# Fitting a nanobody to a lactococcin 972 family bacteriocin

This site mixes exposed aromatic rings, charged side chains and open stretches of backbone. A binder has to cover the greasy parts without stranding polar groups away from water. The target is a lactococcin 972 family bacteriocin from Cellulomonas. All structures and binding effects here come from prediction, not measurement.

Target sequence: MHSRRTITTLTLSAALALGGLTAATPAQAYDYLHDGVRIRSEPYTYAGVVGAGYPGQGAERLGLRQGSTYSYSNQWGTGTSSLWARNRNLVTGAVGWSGSFLIS

Starting nanobody: QVKLEESGGGLVQAGRSLRLSCAASEHFSGFSYIGWFRQAPGKERESVAVILTEYGETSYADSVKGRFTISRDNAKKTLYLQMNSLKPEDTAVYYCAALSAGRGPRASWGQGTQVTVSS

Here is the predicted structure of the unmutated complex.
């Protein structure tokens, strides 16, 4: 049930959500490698899209997770990967998951 | 600007092996991607093998999977391409390239090394 995955943002006092993120490693600024890099609610290709990234906007890398397999094709190669990066779009503020090979 | 210098190219018979090296003037920590590209006469430059430096994940062109292996030595600031079971269609100028980390990423390219595979 996809609607229940968003309840954590609604039922949270913001305080509960804040307490769960201890990956305090300073995020390195990155960028999106092509137009319309999807930013998803979870690291899966079937997860809802919560935003998009475009080259020049910049991305803050917040963490890594293995997820579903996705394909990529850009100037750095064509292939598949299951490595996903949690990221924040530095222009729009959207936070979510994108394939790691789609972000610089 | 990082300087990249390829070596190890040459003329080799089909079925033989060759190892390319790429010396970098800076540590690889400043790059998000490093890899090998090639361009055959009359063709567009294509990626051959790439490393995502932060996590070490690699990707290969289908035409070279199982025959070529990309690797690196961070202490020596050197990238390698081991090319086994070479075919005439592998004939190309091979380039080392690095994509900078950060916003507005920029690519740096070596001058290239010729690999010629004769039958």
């Amino acid at each position: 049930m996809h609607s229940r995955r968003t309840i954590t943002t609604l039922t949270l006092s913001a305080a509960l959500a804040l307490g769960g993120l201890t990956a305090a490693t300073p995020a390195q600024a990155y960028d999106y490698l092509h137009d319309g890099v999807r930013i998803r609610s979870e690291p899966y290709t079937y997860a809802g899209v919560v935003g998009a990234g475009y080259p020049g906007q910049g991305a803050e890398r917040l963490g890594l997770r293995q997820g579903s397999t996705y394909s990529y094709s850009n100037q750095w190669g064509t292939g598949t990967s299951s490595l996903w990066a949690r990221n924040r779009n530095l222009v729009t503020g959207a936070v979510g998951w994108s394939g790691s090979f789609l972000i610089s | 600007q990082v300087k990249l210098e390829e070596s190890g190219g040459g003329l080799v018979q089909a079925g033989r092996s060759l190892r390319l090296s790429c010396a970098a003037s800076e540590h690889f920590s400043g790059f998000s991607y490093i890899g090998w590209f090639r361009q055959a006469p009359g063709k567009e430059r294509e990626s051959v093998a790439v490393i995502l430096t932060e996590y070490g994940e690699t990707s290969y062109a289908d035409s070279v999977k199982g025959r070529f292996t990309i690797s690196r030595d961070n202490a020596k600031k050197t990238l390698y391409l081991q090319m086994n079971s070479l075919k005439p269609e592998d004939t190309a100028v091979y380039y080392c390239a690095a994509l900078s980390a950060g916003r507005g990423p920029r690519a740096s390219w070596g001058q290239g090394t010729q690999v010629t595979v004769s039958s």

Numbering runs sequentially along each chain, without an antibody scheme. Substitutions are always in the binder, and each step is compared with the reference, the best design so far.

## The binder's loops and the target's aromatic rings

Suppose the binder takes Y33W, L99Y and R103S. Y33 lies against target L33, W76, F101 and S104 and hydrogen-bonds to nearby backbone, L99 touches target W76, and R103 bonds to the backbone of target Q57. Is that an upgrade? No, a predicted downgrade. The variant has no reliable placement, so contacts cannot explain the loss.

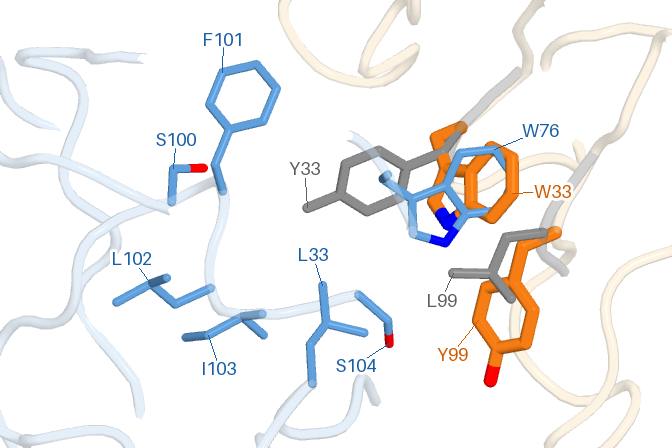
Y33W and L99Y overlaid on the earlier pose near target L33, W76 and F101, with old side chains gray, new ones orange and target residues blue. The close-ups each come from a single predicted structure, whose polar contacts are dashed; the text counts only contacts that most of the models share.

Binder S32 touches target S104, I34 has no steady partner, and A97 grazes target W76. With S32Q, I34H and A97V, which way would binding move? Downward, most likely. No dependable pose emerges, leaving the cause open.

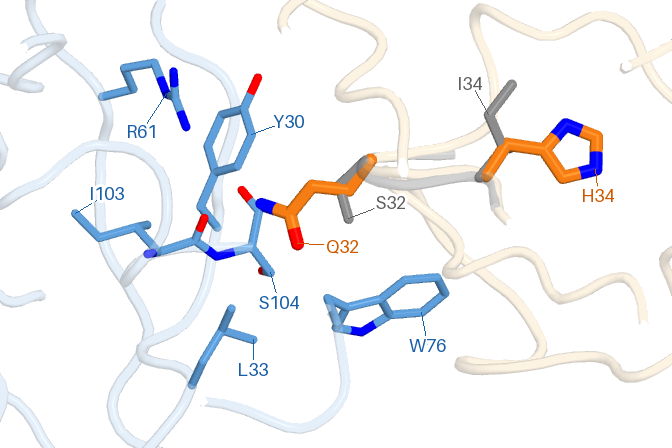
S32Q and I34H overlaid on the earlier pose near target Y30, W76 and S104.

Binder E54 forms a salt bridge with target R61 and a hydrogen bond with Y30, while L99 rests on target W76. Do E54Y and L99N improve complementarity? No, predicted binding worsens. The pose is uncertain, though losing both a charge pair and a greasy contact could be costly.

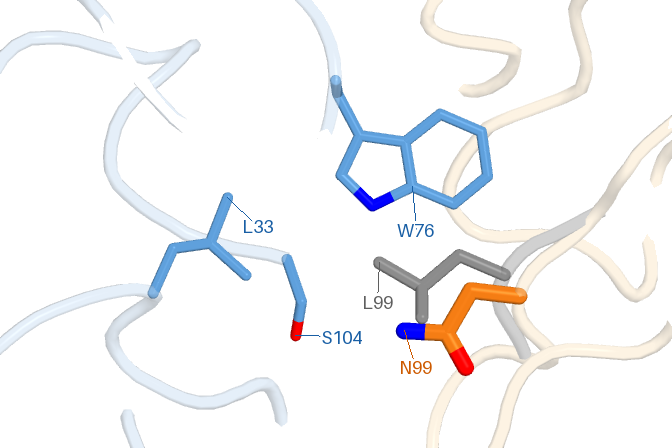
L99N overlaid on the earlier pose near target L33, W76 and S104.

Binder L52 meets target F101, S59 hydrogen-bonds to target Y72, and G102 pairs backbones with target A29. Would L52I, S59N and G102P tighten or loosen the grip? Loosen it, the prediction says. There is no trustworthy pose, but proline lacks the backbone NH that such pairing may need.

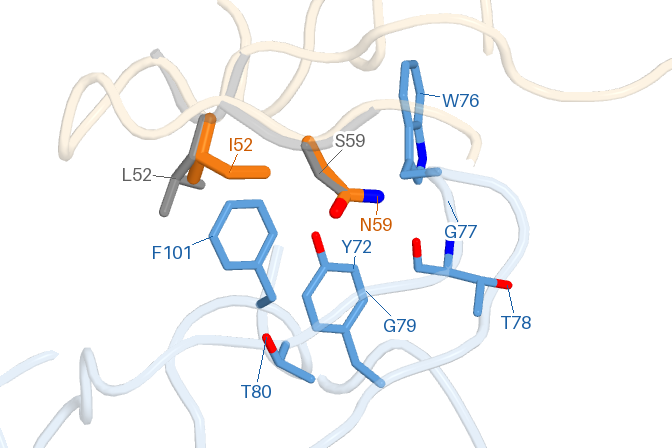
S59N and L52I overlaid on the earlier pose near target Y72, W76 and F101.

## Position 33 and the CDR3 loop

Suppose we try Y33K, G102M and R103I, replacing the ring against target W76 and F101, the glycine paired with A29, and the arginine beside Q57 and G58. Is that an upgrade? Yes, a large predicted upgrade, and the new reference. The pose shifts. K33 still contacts both target rings and bonds to the backbone of target I103, despite the like charge of R61 nearby. M102 keeps the backbone pairing, and binder I103 covers target G56 and G58. Glycines leave a shallow surface that plausibly suits a compact hydrophobe, though this step cannot divide the credit.

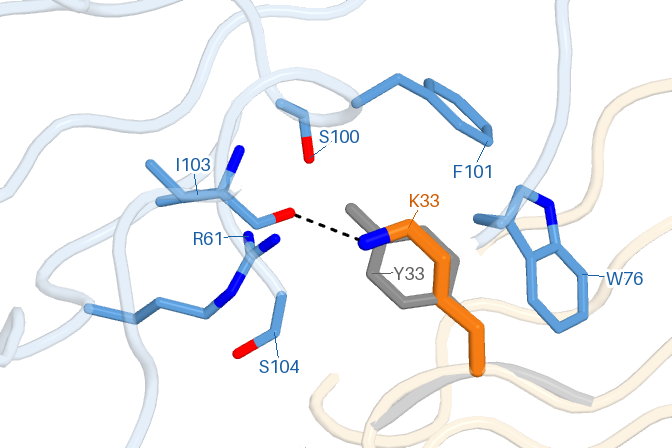
Y33K, with the old binder overlaid on the new pose, near target R61, W76 and F101.

If those same residues, with the contacts just described, undergo K33H, M102G and I103R, where would binding go? Sharply downward, in the prediction. H33 touches target W76 and S104 but loses F101 and the backbone bond. R103 takes over the pairing with target A29, and contacts with Q28 and Y30 disappear, suggesting a displaced loop.

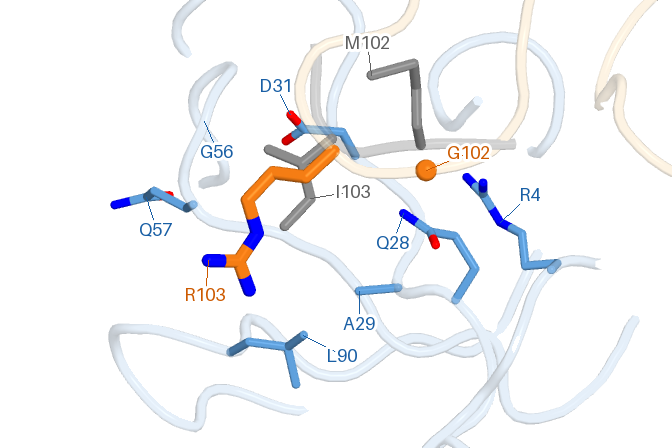
I103R and M102G near target A29, D31 and G56.

Binder K33 spans target W76 and F101, while A101 touches target Q28 and pairs with A29. Do K33V and A101Q improve the fit? No, predicted binding worsens greatly, without a credible pose. Valine may lack lysine's reach, but either substitution could be responsible.

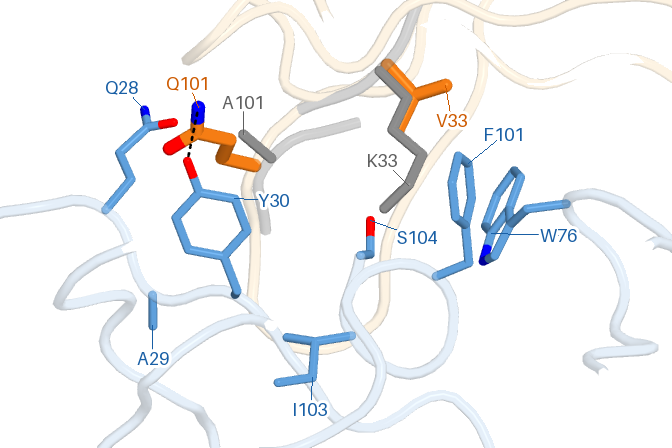
K33V and A101Q near target Q28, A29, W76 and F101.

Would M102G and I103R alone, at the contacts with target A29, G56 and G58, tighten or loosen the grip? Loosen it, by prediction. G102 retains the backbone pairing, and R103 bonds to target Q57 but leaves G56. The loss is smaller than when K33H comes too, implying that lysine serves better than histidine at 33.

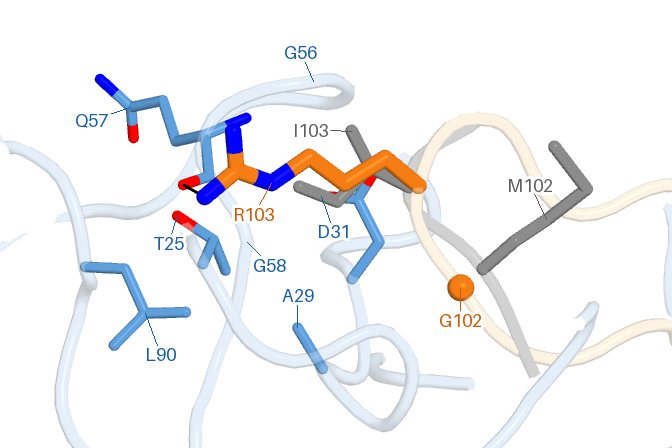
I103R and M102G near target A29, G56, Q57 and G58.

## CDR2 and the far end of CDR3

Suppose F31I, Y55I and P105A come in. F31 brushes target Q28, Y55 covers target G63 and L64, and P105 rests against target D31 and S104. Is that an upgrade? No, a computed downgrade. I31 finds no steady partner, I55 keeps only L64, and A105 makes glancing contacts. Smaller side chains seem to give up more than is gained elsewhere.

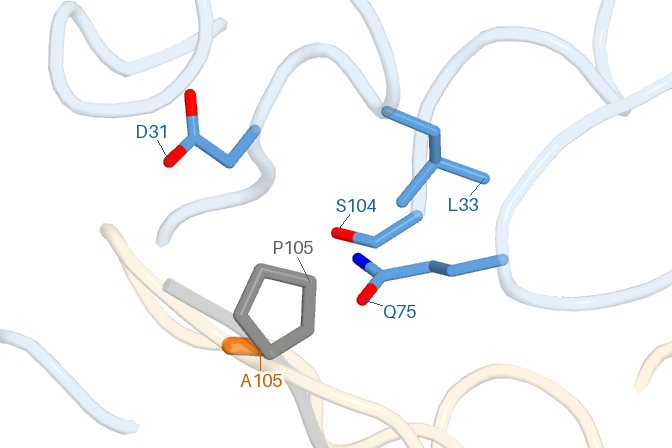
P105A near target D31, L33 and S104.

Binder Y55 lies over target G63 and L64, M102 pairs with target A29, and A107 skims target Q75. Under Y55E, M102G and A107T, which way would binding move? Upward, most likely, and all three carry forward. E55 forms a salt bridge with target R61 and touches L64 and L83, while T107 hydrogen-bonds to target W76 and sits against it. Both additions plausibly help. G102 preserves the pairing, so methionine looks dispensable, pointing to I103R as the earlier liability.

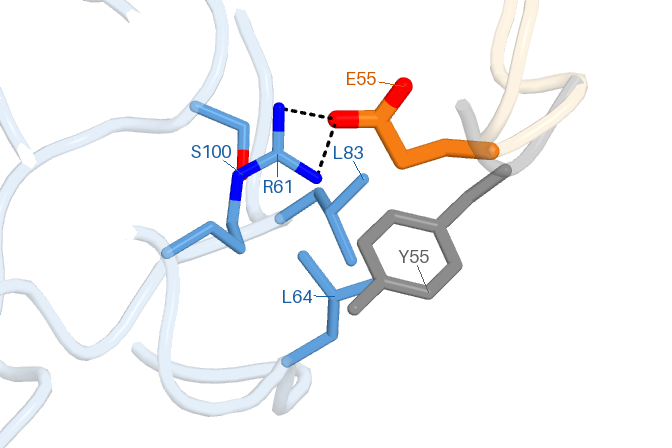
Y55E, with the old binder overlaid on the new pose, near target R61, L64 and L83.

Binder L52 contacts target S100 and F101, P105 touches target D31, and T107 bonds to target W76. Do L52W, P105L and T107L improve complementarity? No, predicted binding worsens. W52 spreads onto target R61, L64 and L83, and L105 moves to target L33, but L107 cannot hydrogen-bond through its side chain. Binder S59 also loses its bond to target Y72. The added bulk apparently fails to repay these losses.

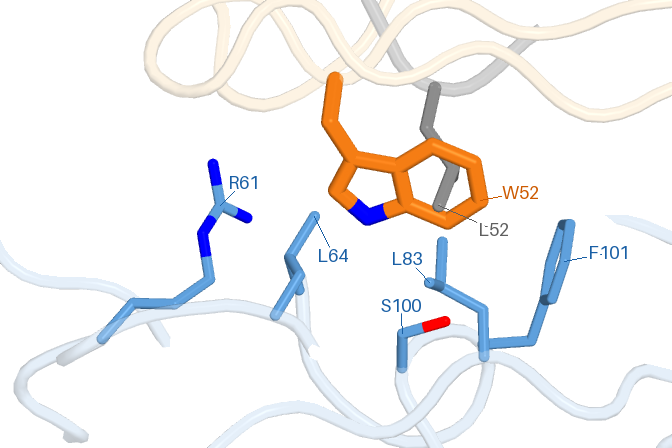
L52W near target R61, L64, L83 and F101.

## The target's Q28 to D31 stretch and the rim of W76

Binder I34 only grazes target W76, as A101 does target A29. Would I34L and A101P tighten or loosen the grip? Tighten it, the model predicts, so this becomes the reference. L34 remains marginal, while P101 settles against target Q28 and Y30. Proline may both add contact and stiffen the loop, although its effect is not isolated.

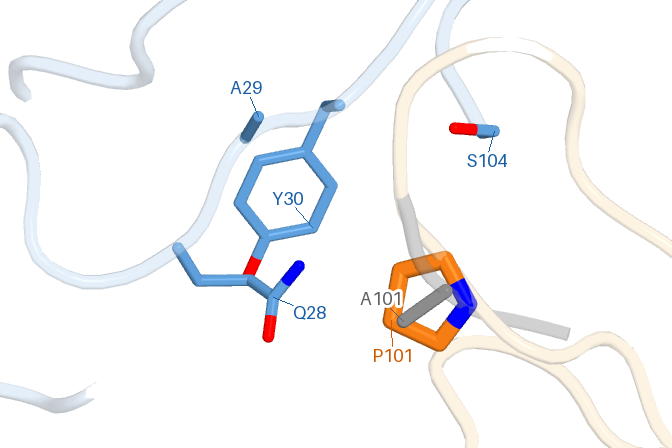
A101P near target Q28, A29 and Y30.

Suppose S59K and I103T replace the serine bonded to target Y72 and the isoleucine over G56 and G58. Is that an upgrade? No, a predicted downgrade. K59 leaves Y72 to bond with the backbone of target T80, T103 loses G58, and binder T107 loses its bond to W76. Lysine may be too long here, and threonine too small and polar.

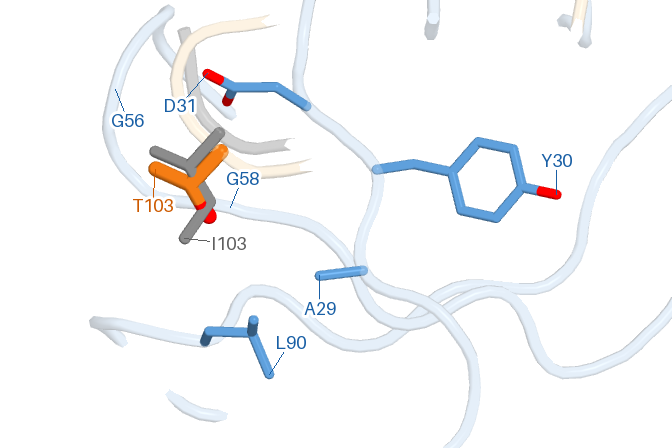
I103T near target A29, G56 and G58.

Binder S32 lightly touches target Y30 and S104, and L34 and G35 skim target W76. With S32Y, L34Y and G35R, where would binding go? Far downward, in the prediction. No reliable pose remains. So much added bulk may crowd the interface or disturb the nanobody's fold.

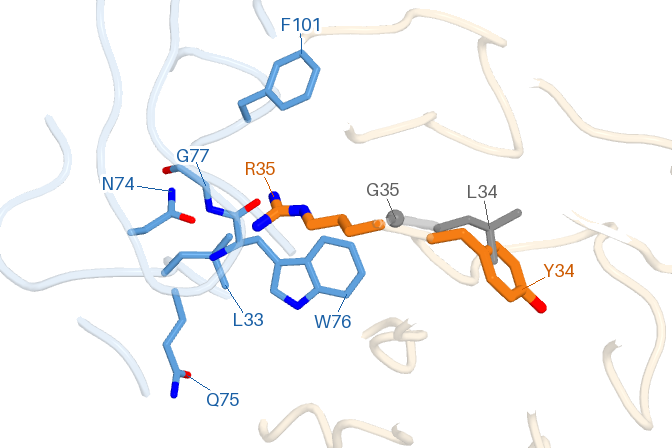
G35R and L34Y overlaid on the earlier pose near target Q75, W76 and F101.

Binder V50 meets target W76 and F101, and E54 forms a salt bridge with target R61. Do V50I and E54S improve complementarity? Yes, predicted binding improves, and both join the reference. I50 also reaches target Y72, probably filling the aromatic cluster better. S54 has no steady contact, but binder E55 still pairs with R61, which may make the other acid unnecessary.

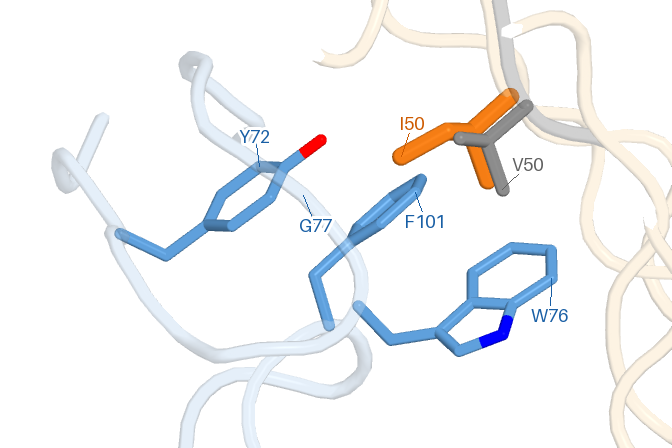
V50I near target Y72, W76 and F101.

Binder I50 now touches target Y72, W76 and F101, and I103 covers target A29, G56 and G58. Would I50V and I103R tighten or loosen the grip? Loosen it greatly, by prediction. V50 loses Y72, while R103 trades A29 and G56 for Q57 and L90. Both isoleucines seem to fit their patches better, though their shares are unresolved.

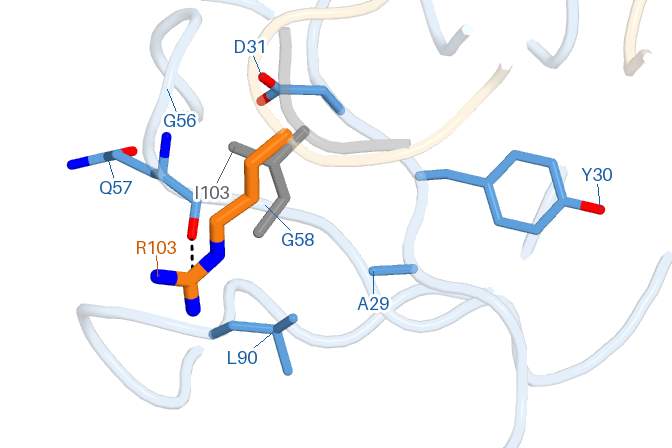
I103R near target G56, Q57, G58 and L90.

Suppose A97W and G102W replace the alanine against target W76 and the glycine paired with A29. Is that an upgrade? No, a computed downgrade. W97 touches W76, but binder K33, F37 and I50 all lose it, as though pushed aside. W102 makes only faint contacts, and the backbone pairing passes to binder I103.

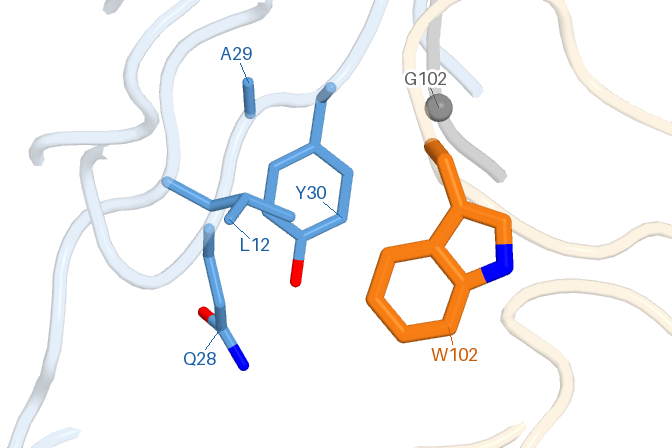
G102W near target Q28, A29 and Y30.

## What the target asks of a binder

The best design carries Y33K, I34L, V50I, E54S, Y55E, A101P, R103I and A107T. It is predicted to bind far better than the start, with a confidently modelled interface.

Final nanobody: QVKLEESGGGLVQAGRSLRLSCAASEHFSGFSKLGWFRQAPGKERESVAIILTSEGETSYADSVKGRFTISRDNAKKTLYLQMNSLKPEDTAVYYCAALSPGIGPRTSWGQGTQVTVSS

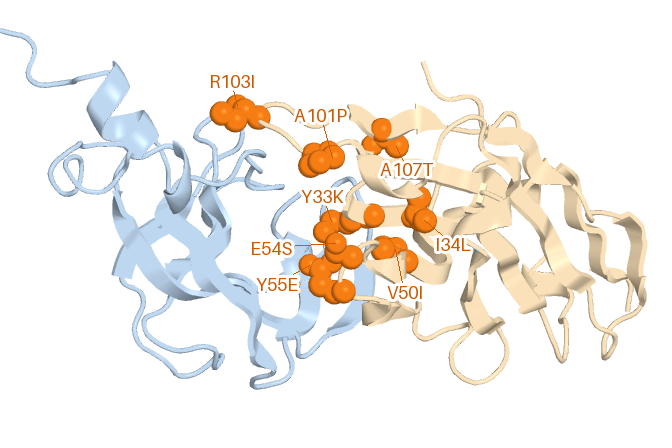
The final complex, with the target pale blue, the binder pale orange and side chains that differ from the start as orange spheres.

The predictions favor surrounding target W76, F101 and Y72 with moderately sized side chains: binder I50, L52, A97 and L99, plus framework F37. Binder position 33 suits lysine, which can lie along W76 and reach target backbone. Small hydroxyl residues at 59 and 107 supply hydrogen bonds to target Y72 and W76, and glutamate at 55 answers target R61.

In CDR3, they favor proline at 101 against target Q28 and Y30, a residue at 102 that preserves backbone pairing with A29, isoleucine at 103 over G56 and G58, and proline at 105 beside D31.

They disfavor returning arginine to 103, shortening the side chain at 33, and adding large aromatics around target W76. Because the substitutions come in groups, most of these preferences remain inferences.